User: The target is a rhodanese-like domain-containing protein from Bacteroidota.

Target sequence: MIAVFMASQCVYGQQTASCEQAEFDAEVRRYLSFEVHAIDVSTLWDKREDVIILDARESEEYRVSHIPGAIHVGYRQFDPKSLESIPKEASIVVYCSIGYRSEKIAGRIQDAGFKHVENVFGSIFEWTNRGYPLVDARGEPTERLHTYSRKWSRWVNHPSVIKTW

Starting minibinder: QREAEREEREEARFARRIAANAEPYYAEVRSYLERGDPESVTKARILLAAIRVAARRFPDSSALEEIIRDLERTIRLERRLEALR

A model of the two together, with the target as the first chain:
Amino acid sequence: MIAVFMASQCVYGQQTASCEQAEFDAEVRRYLSFEVHAIDVSTLWDKREDVIILDARESEEYRVSHIPGAIHVGYRQFDPKSLESIPKEASIVVYCSIGYRSEKIAGRIQDAGFKHVENVFGSIFEWTNRGYPLVDARGEPTERLHTYSRKWSRWVNHPSVIKTW
Amino acid sequence: QREAEREEREEARFARRIAANAEPYYAEVRSYLERGDPESVTKARILLAAIRVAARRFPDSSALEEIIRDLERTIRLERRLEALR
Repeated sequence: MIAVFMASQCVYGQQTASCEQAEFDAEVRRYLSFEVHAIDVSTLWDKREDVIILDARESEEYRVSHIPGAIHVGYRQFDPKSLESIPKEASIVVYCSIGYRSEKIAGRIQDAGFKHVENVFGSIFEWTNRGYPLVDARGEPTERLHTYSRKWSRWVNHPSVIKTW
Repeated sequence: QREAEREEREEARFARRIAANAEPYYAEVRSYLERGDPESVTKARILLAAIRVAARRFPDSSALEEIIRDLERTIRLERRLEALR
């Protein structure tokens, strides 16, 4: 029982990554398959200097703002050869707007043989809602965030954020 | 817990490999930056990030840290110049 429960907790642990706002949490869960381990934005905040952070959004979204230190790899144009020079033991975290696109990209990175790949549950929307910092294309602090579309902008609700789409 | 220990050993092995012979890695970063096309710049940034993460496990590697900072400044300056255009 304990071993089975602990194994179930590991699986449910991936599924227990969460967003602060319950409605947004439920929306994100509708889109994720959890085939890739998902972490909270607070976990990413804590280890942000110890992992490679990849942005799986389109270049227009990245240029408006991104998580500090994040490297743009894209979604539609993602090429696993971008990682050809780093050892497979590297720790990699992938994010997008809410975690859907980045789950797909993280899966492709795993398929390329990388051993430590994680998705960010709620991604840059949750990051922003928690008040964590954003930087622009020049690496300077910004309050701007591209929300993918007007429809999706409803999920970004931090009072200081200037939304674009 | 055994999973976390295995991950720690693998990350430590990665970091030791870079610290023991860093020159090929940062020469490759420079090679990508010299090519200068967007795909090569992305590869340079990713490789340098991997080197940065590894270097944090060996904080007394001051020579490696200085090389990393110089390359990061080069990339940062190029990004600022592009943003002004």

Expert: Nothing here is measured in a lab; both the structures and the effect of each mutation are computational predictions.

User: What does E10D+L47I do to the starting binder?

Expert: In binder helix 1, Glu10 touches and hydrogen-bonds to target His116. In helix 2, Leu47 rests against target Ser85 and Ile86. The pair gives a predicted gain and becomes the reference, the design on which new mutations are made and judged.

Asp10 keeps the His116 contacts and also meets target Glu89, while Ile47 touches only Ser85. Binder Tyr32 loses its hydrogen bonds to target Glu84 and Ser85. The shorter acid may fit more snugly beside His116, but either mutation could be responsible.

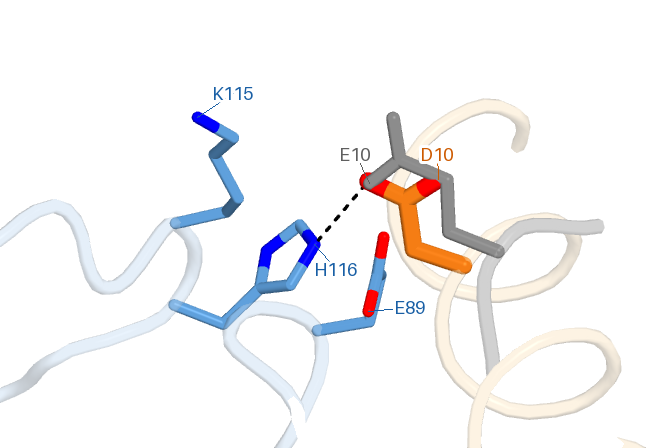
E10D beside target Glu89, Lys115 and His116, with the old side chain gray, the new one orange and target residues blue. In every panel, a dashed line is a polar contact in that particular model; the text counts only contacts that most of the models share.

User: What about R2P+E11Q+K43E?

Expert: Binder Arg2, in the opening loop, has no lasting target contact. Glu11 in helix 1 hydrogen-bonds to target Ser91, and Lys43 in helix 2 touches target Ser82 and forms a salt bridge with Glu84. The calculation favors this variant, making it the reference.

Pro2 stays off the target, Gln11 keeps the Ser91 bond, and Glu43 trades the salt bridge for a hydrogen bond to the Ser82 backbone. Binder Arg45 loses its bonds to target Tyr62 and Ala70, and binder Ile46 leaves target Leu54. These contacts do not readily explain the gain.

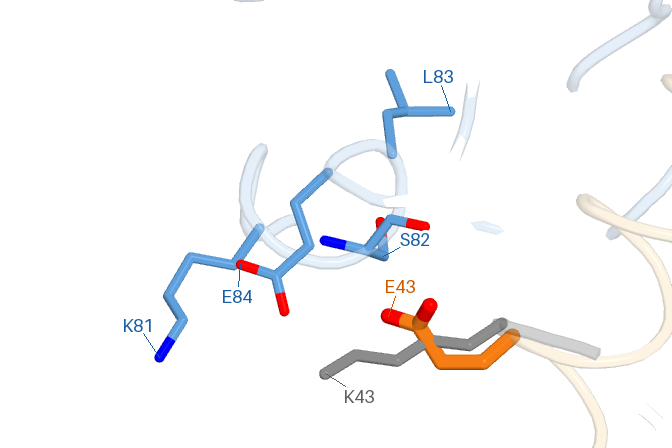
K43E with target Lys81, Ser82, Leu83 and Glu84.

User: How does P2R+D10E+E43K fare?

Expert: This restores starting residues in place of the noncontacting Pro2, of Asp10 against target Glu89 and His116, and of Glu43 against target Ser82. The result is a predicted loss, so the reference stands.

Lys43 regains its salt bridge, and the lost contacts of binder Arg45 and Ile46 return. However, neither Glu10 nor binder Arg13 now touches target Glu89. A looser fit there may outweigh what is recovered.

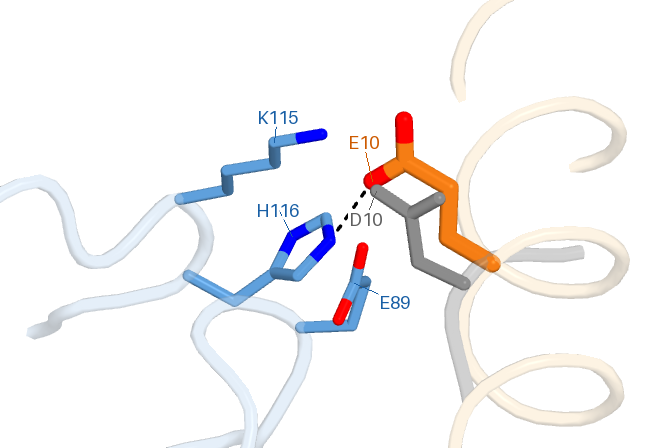
D10E with target Glu89, Lys115 and His116.

User: And E43K alone?

Expert: Binder Glu43 lies against target Ser82 and bonds to its backbone. Lysine brings a predicted gain, and the new reference carries R2P+E10D+E11Q+L47I relative to the start.

Lys43 pairs with target Glu84, binder Ile46 regains target Leu54, and binder Tyr25 settles against target Ser85. A positive charge probably suits this acidic neighbor. The earlier gain thus seems to have come despite K43E, and the preceding loss points to P2R, D10E or both.

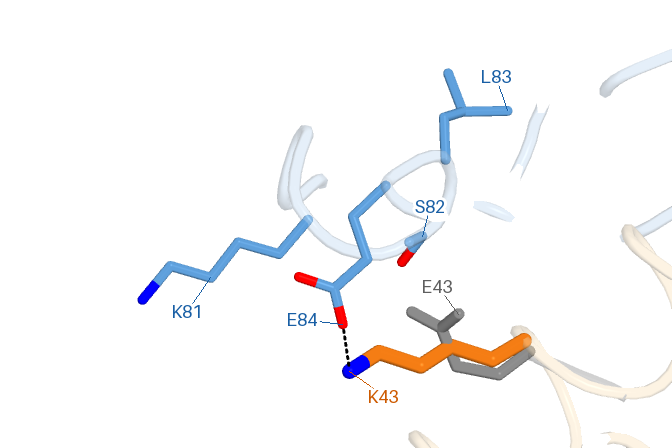
E43K with target Lys81, Ser82, Leu83 and Glu84.

User: What happens with E7Y+R30V+I67V?

Expert: Glu7 in binder helix 1 hydrogen-bonds to target Ser91, touches His116 and sits near the similarly charged Glu118. Binder Arg30 in helix 1 and Ile67 in helix 3 make no persistent target contact. This combination is disfavored by the calculation and is dropped.

Tyr7 keeps the Ser91 bond and lies against Ser91 and His116. Binder Gln11 switches its bond from Ser91 to the backbone of target Glu89, and binder Arg79 leaves target Arg138. This variant alone cannot show which mutation is costly.

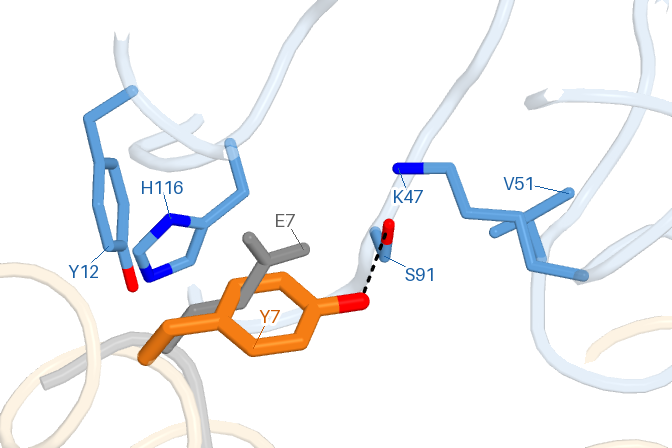
E7Y with target residues including Lys47, Ser91 and His116.

User: What does E7Y do by itself?

Expert: It replaces the same glutamate beside target Ser91, His116 and Glu118. The prediction is essentially unchanged, and the reference keeps Glu7.

Tyrosine removes the like-charge pairing and adds contact with Ser91, while binder Gln11 again switches partners. Binder Arg45 bonds to the backbone of target Ala70, and binder Arg80 pairs with target Glu140. Evidently, added contacts need not improve a design.

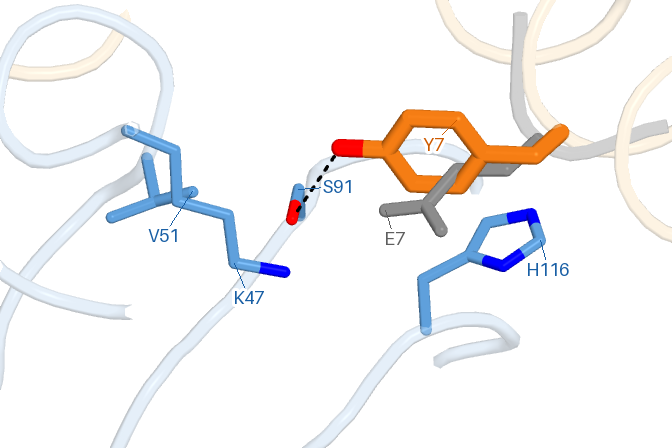
E7Y with target Lys47, Val51, Ser91 and His116.

User: And E7Y+V29I?

Expert: Besides Glu7 at target Ser91 and His116, this changes Val29, a helix 1 residue with no stable target partner. The variant comes out level with the reference and is not kept.

Binder Tyr7 and Gln11 behave as before, and Ile29 stays off the target. The extra methyl group appears to be tolerated.

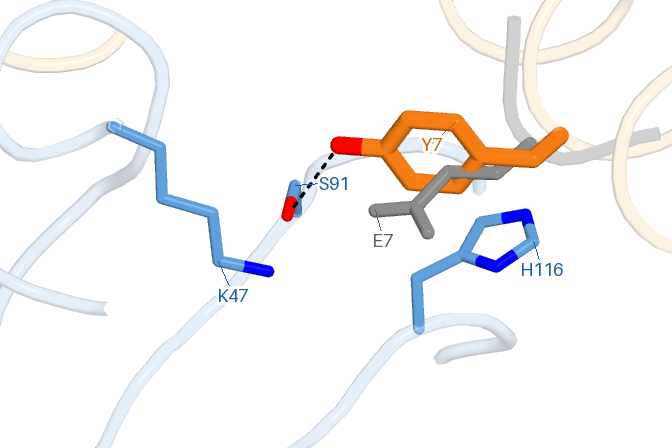
E7Y with target Lys47, Ser91 and His116.

User: How about E7Y+A12Q?

Expert: Glu7 contacts target Ser91 and His116, whereas Ala12, further along binder helix 1, has no regular partner. Again the calculation shows no preference, so the reference stays.

Tyr7 makes its usual contacts, and Gln12 finds no lasting hold despite its greater length, which may be why it adds nothing.

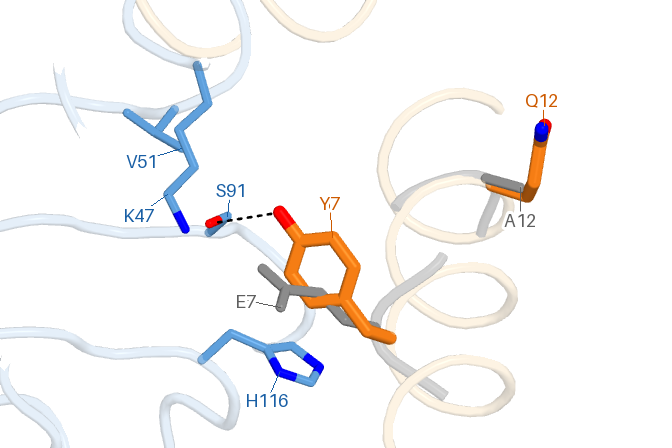
E7Y+A12Q with target Lys47, Val51, Ser91 and His116.

User: What of E7Y+R30V?

Expert: This replaces Glu7, beside target Ser91 and His116, and the noncontacting binder Arg30. The predicted effect is neutral, and neither mutation is carried forward.

Tyr7 sits as before, and Val30 does not engage the target. The disfavored E7Y+R30V+I67V differs only by I67V, which implicates that mutation in this background. Perhaps the smaller valine supports the binder's own fold less well.

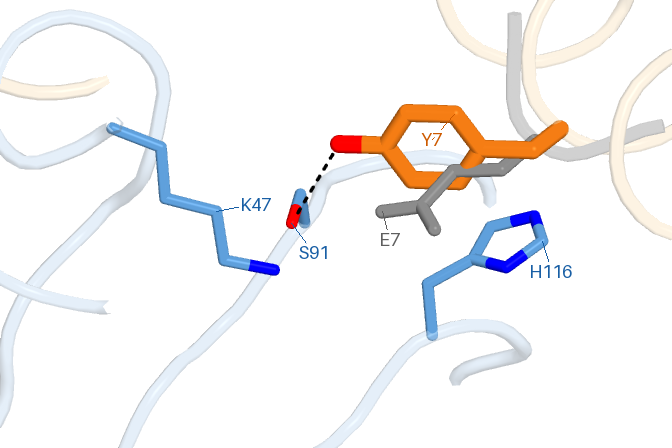
E7Y near target Lys47, Ser91 and His116.

User: What does I18Y do?

Expert: Ile18 in binder helix 1 rests on target Pro87. Tyrosine produces a predicted loss, so isoleucine stays.

Tyr18 still touches Pro87, but binder Arg13 and Phe14 both lose contact with target Glu89. The ring may be too bulky here, disturbing how the neighboring helical turn lies on the target.

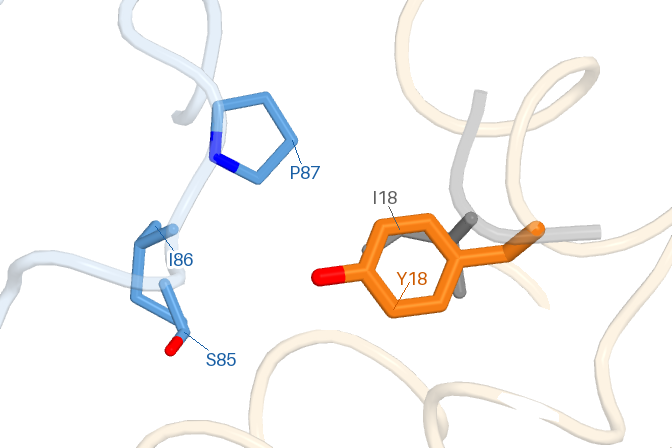
I18Y with target Ser85, Ile86 and Pro87.

User: And E7R+R79A?

Expert: Glu7 contacts target Ser91 and His116, close to Glu118. Arg79 in binder helix 3 hydrogen-bonds to target His66 and the backbones of Asp136 and Ala137, and lies along Ala137 and Arg138. The calculation rates this variant about equal to the reference, which remains.

Arg7 forms a salt bridge with Glu118, but loses the Ser91 bond and approaches the positive target Lys47. Ala79 only grazes Ala137. Either the effects offset each other, or Arg79 matters less than its contacts suggest.

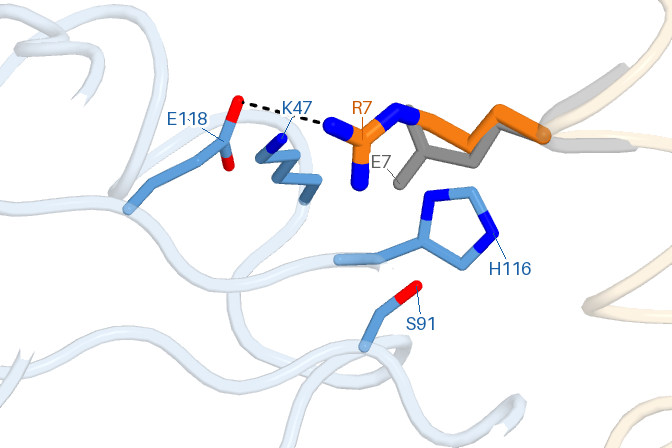
E7R with target Lys47, Ser91, His116 and Glu118.

User: What about E3S+E78Q?

Expert: Neither Glu3 in binder helix 1 nor Glu78 in helix 3 consistently touches the target. No real change is predicted, and both glutamates are retained.

The replacements also stay clear, although binder Glu7 is no longer close to target Glu118. These outlying charges seem to matter little.

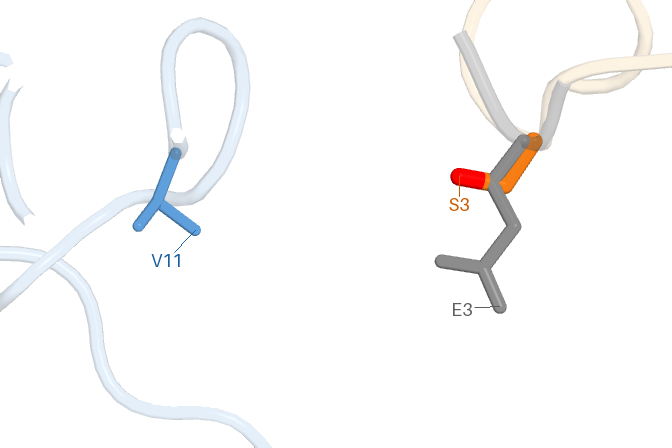
E3S with target Val11.

User: How does I18W fare?

Expert: Binder Ile18 sits against target Pro87. Replacing it with tryptophan gives a large predicted loss, and the reference is kept.

Trp18 maintains that contact, but binder Arg13 and Phe14 again leave target Glu89, and binder Tyr25 loses its bond to the backbone of target Ser85. Tryptophan is bigger than tyrosine and costs more, which suggests that space here is limited.

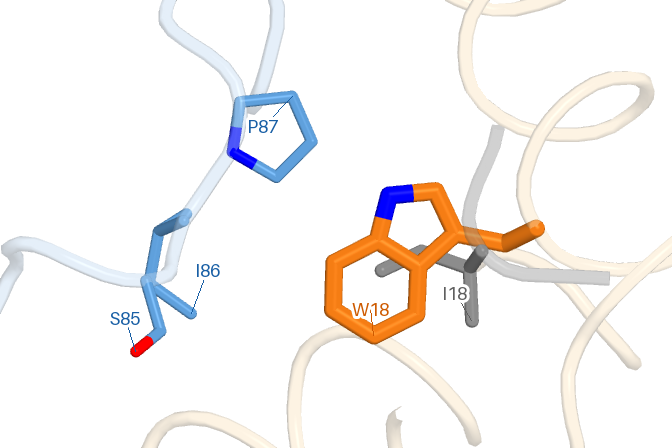
I18W with target Ser85, Ile86 and Pro87.

User: What happens with E7Y+I67V+I75G?

Expert: Glu7 meets target Ser91 and His116, while Ile67 and Ile75 in binder helix 3 have no sustained target contact. The calculation disfavors the set, and it is discarded.

Tyr7 makes its familiar contacts, and Val67 and Gly75 remain off the target. Binder Tyr25 no longer rests against target Ser85, and binder Arg79 loses its bond to target His66. Since E7Y alone is neutral, the helix 3 mutations are the likelier cause: both remove hydrophobic bulk, and glycine tends to destabilize helices.

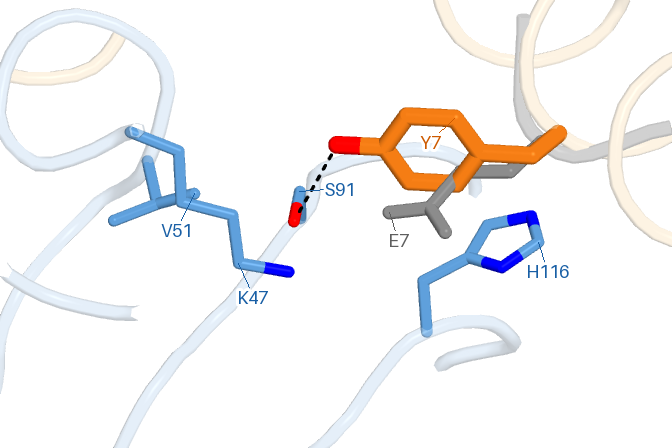
E7Y beside target Lys47, Val51, Ser91 and His116.

User: And D10E+I51V?

Expert: Binder Asp10 touches target Glu89 and bonds to His116, while Ile51 in helix 2 has no steady target partner. This pair is strongly disfavored by the calculation and is not adopted.

Glu10 holds His116 but loses Glu89, as does binder Arg13, and binder Glu7 loses its bond to target Ser91. Val51 stays off the target. Both variants containing D10E lose ground, suggesting that the shorter acid fits better, though I51V may also weaken the binder's internal packing.

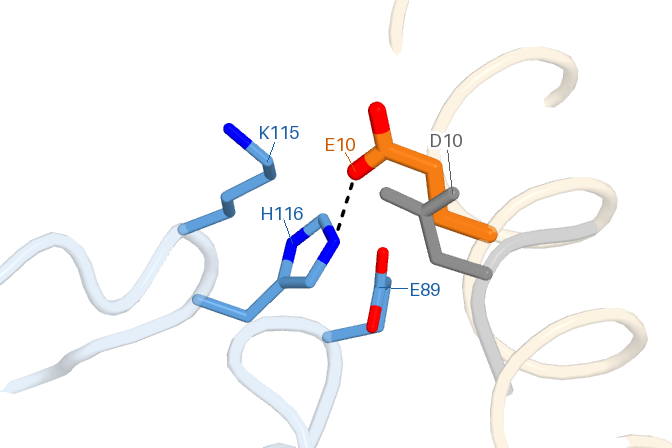
D10E near target Glu89, Lys115 and His116.

User: What does R17E do?

Expert: Arg17 in binder helix 1 touches target Pro87 and forms a salt bridge with Glu89. Reversing the charge leaves the prediction about where it was, and Arg17 stays.

Glu17 keeps only the Pro87 contact, and binder Tyr25 lets go of target Ser85. Meanwhile, binder Ile47 reaches target Ile86 and binder Arg80 pairs with target Glu140. The original bridge may be dispensable, or these contacts may compensate.

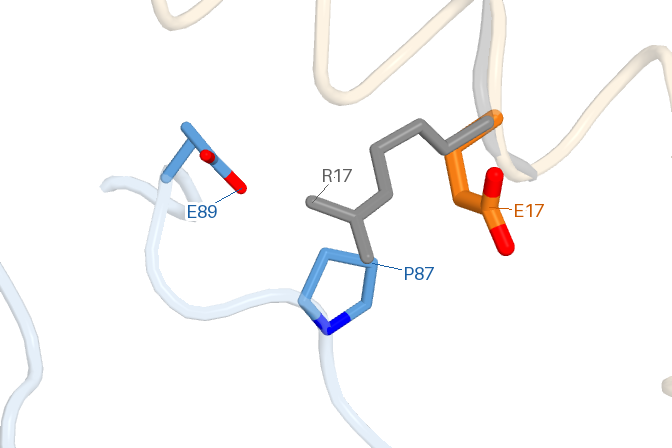
R17E with target Pro87 and Glu89.

User: How about R13K?

Expert: Arg13 in binder helix 1 lies against target Glu89. Lysine yields neither a predicted gain nor a loss, so the reference holds.

Lys13 keeps that contact and adds a salt bridge to Glu89. Such pairs often contribute little when water competes for the charges, which may apply here.

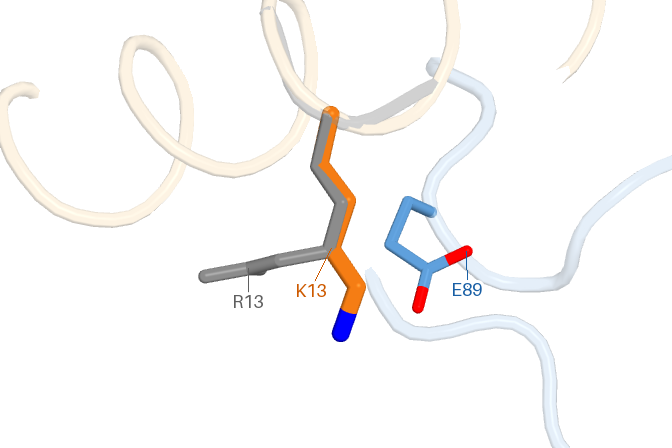
R13K with target Glu89.

User: Which design is best overall?

Expert: It is the reference carrying R2P+E10D+E11Q+L47I, with a large predicted gain over the start and a confidently modelled interface.

Its sequence: QPEAEREERDQARFARRIAANAEPYYAEVRSYLERGDPESVTKARIILAAIRVAARRFPDSSALEEIIRDLERTIRLERRLEALR

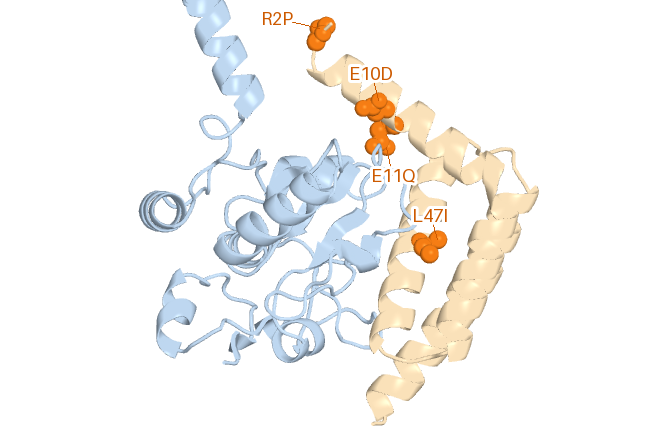
The final complex, with the target pale blue, the binder pale orange and side chains that differ from the start as orange spheres.

User: What does this target want from a binder?

Expert: The predictions favor a design whose helix 2 sets hydrophobic Ile46 against target Leu54, Ile71, Leu83 and Ile86, with binder Ala49 and Val53 extending the contact and binder Arg56 pairing with target Glu49 and Asp50. Those binder positions are not varied, so their roles rest on the modelled structure. At binder position 43, lysine is directly favored over glutamate, probably because of target Glu84.

On helix 1, the predictions favor compact, hydrophobic Ile18 beside Phe14 on target Pro87. They also appear to prefer a short acid at position 10, by target Glu89 and His116, though that mutation is never isolated. Binder positions 7, 13 and 17 are more permissive, and variants adding salt bridges at 7 or 13 bring no predicted benefit.

The calculations argue against large aromatics at binder position 18 and, less directly, against shrinking binder Ile51, Ile67 or Ile75, which may support the fold that holds the interface in place.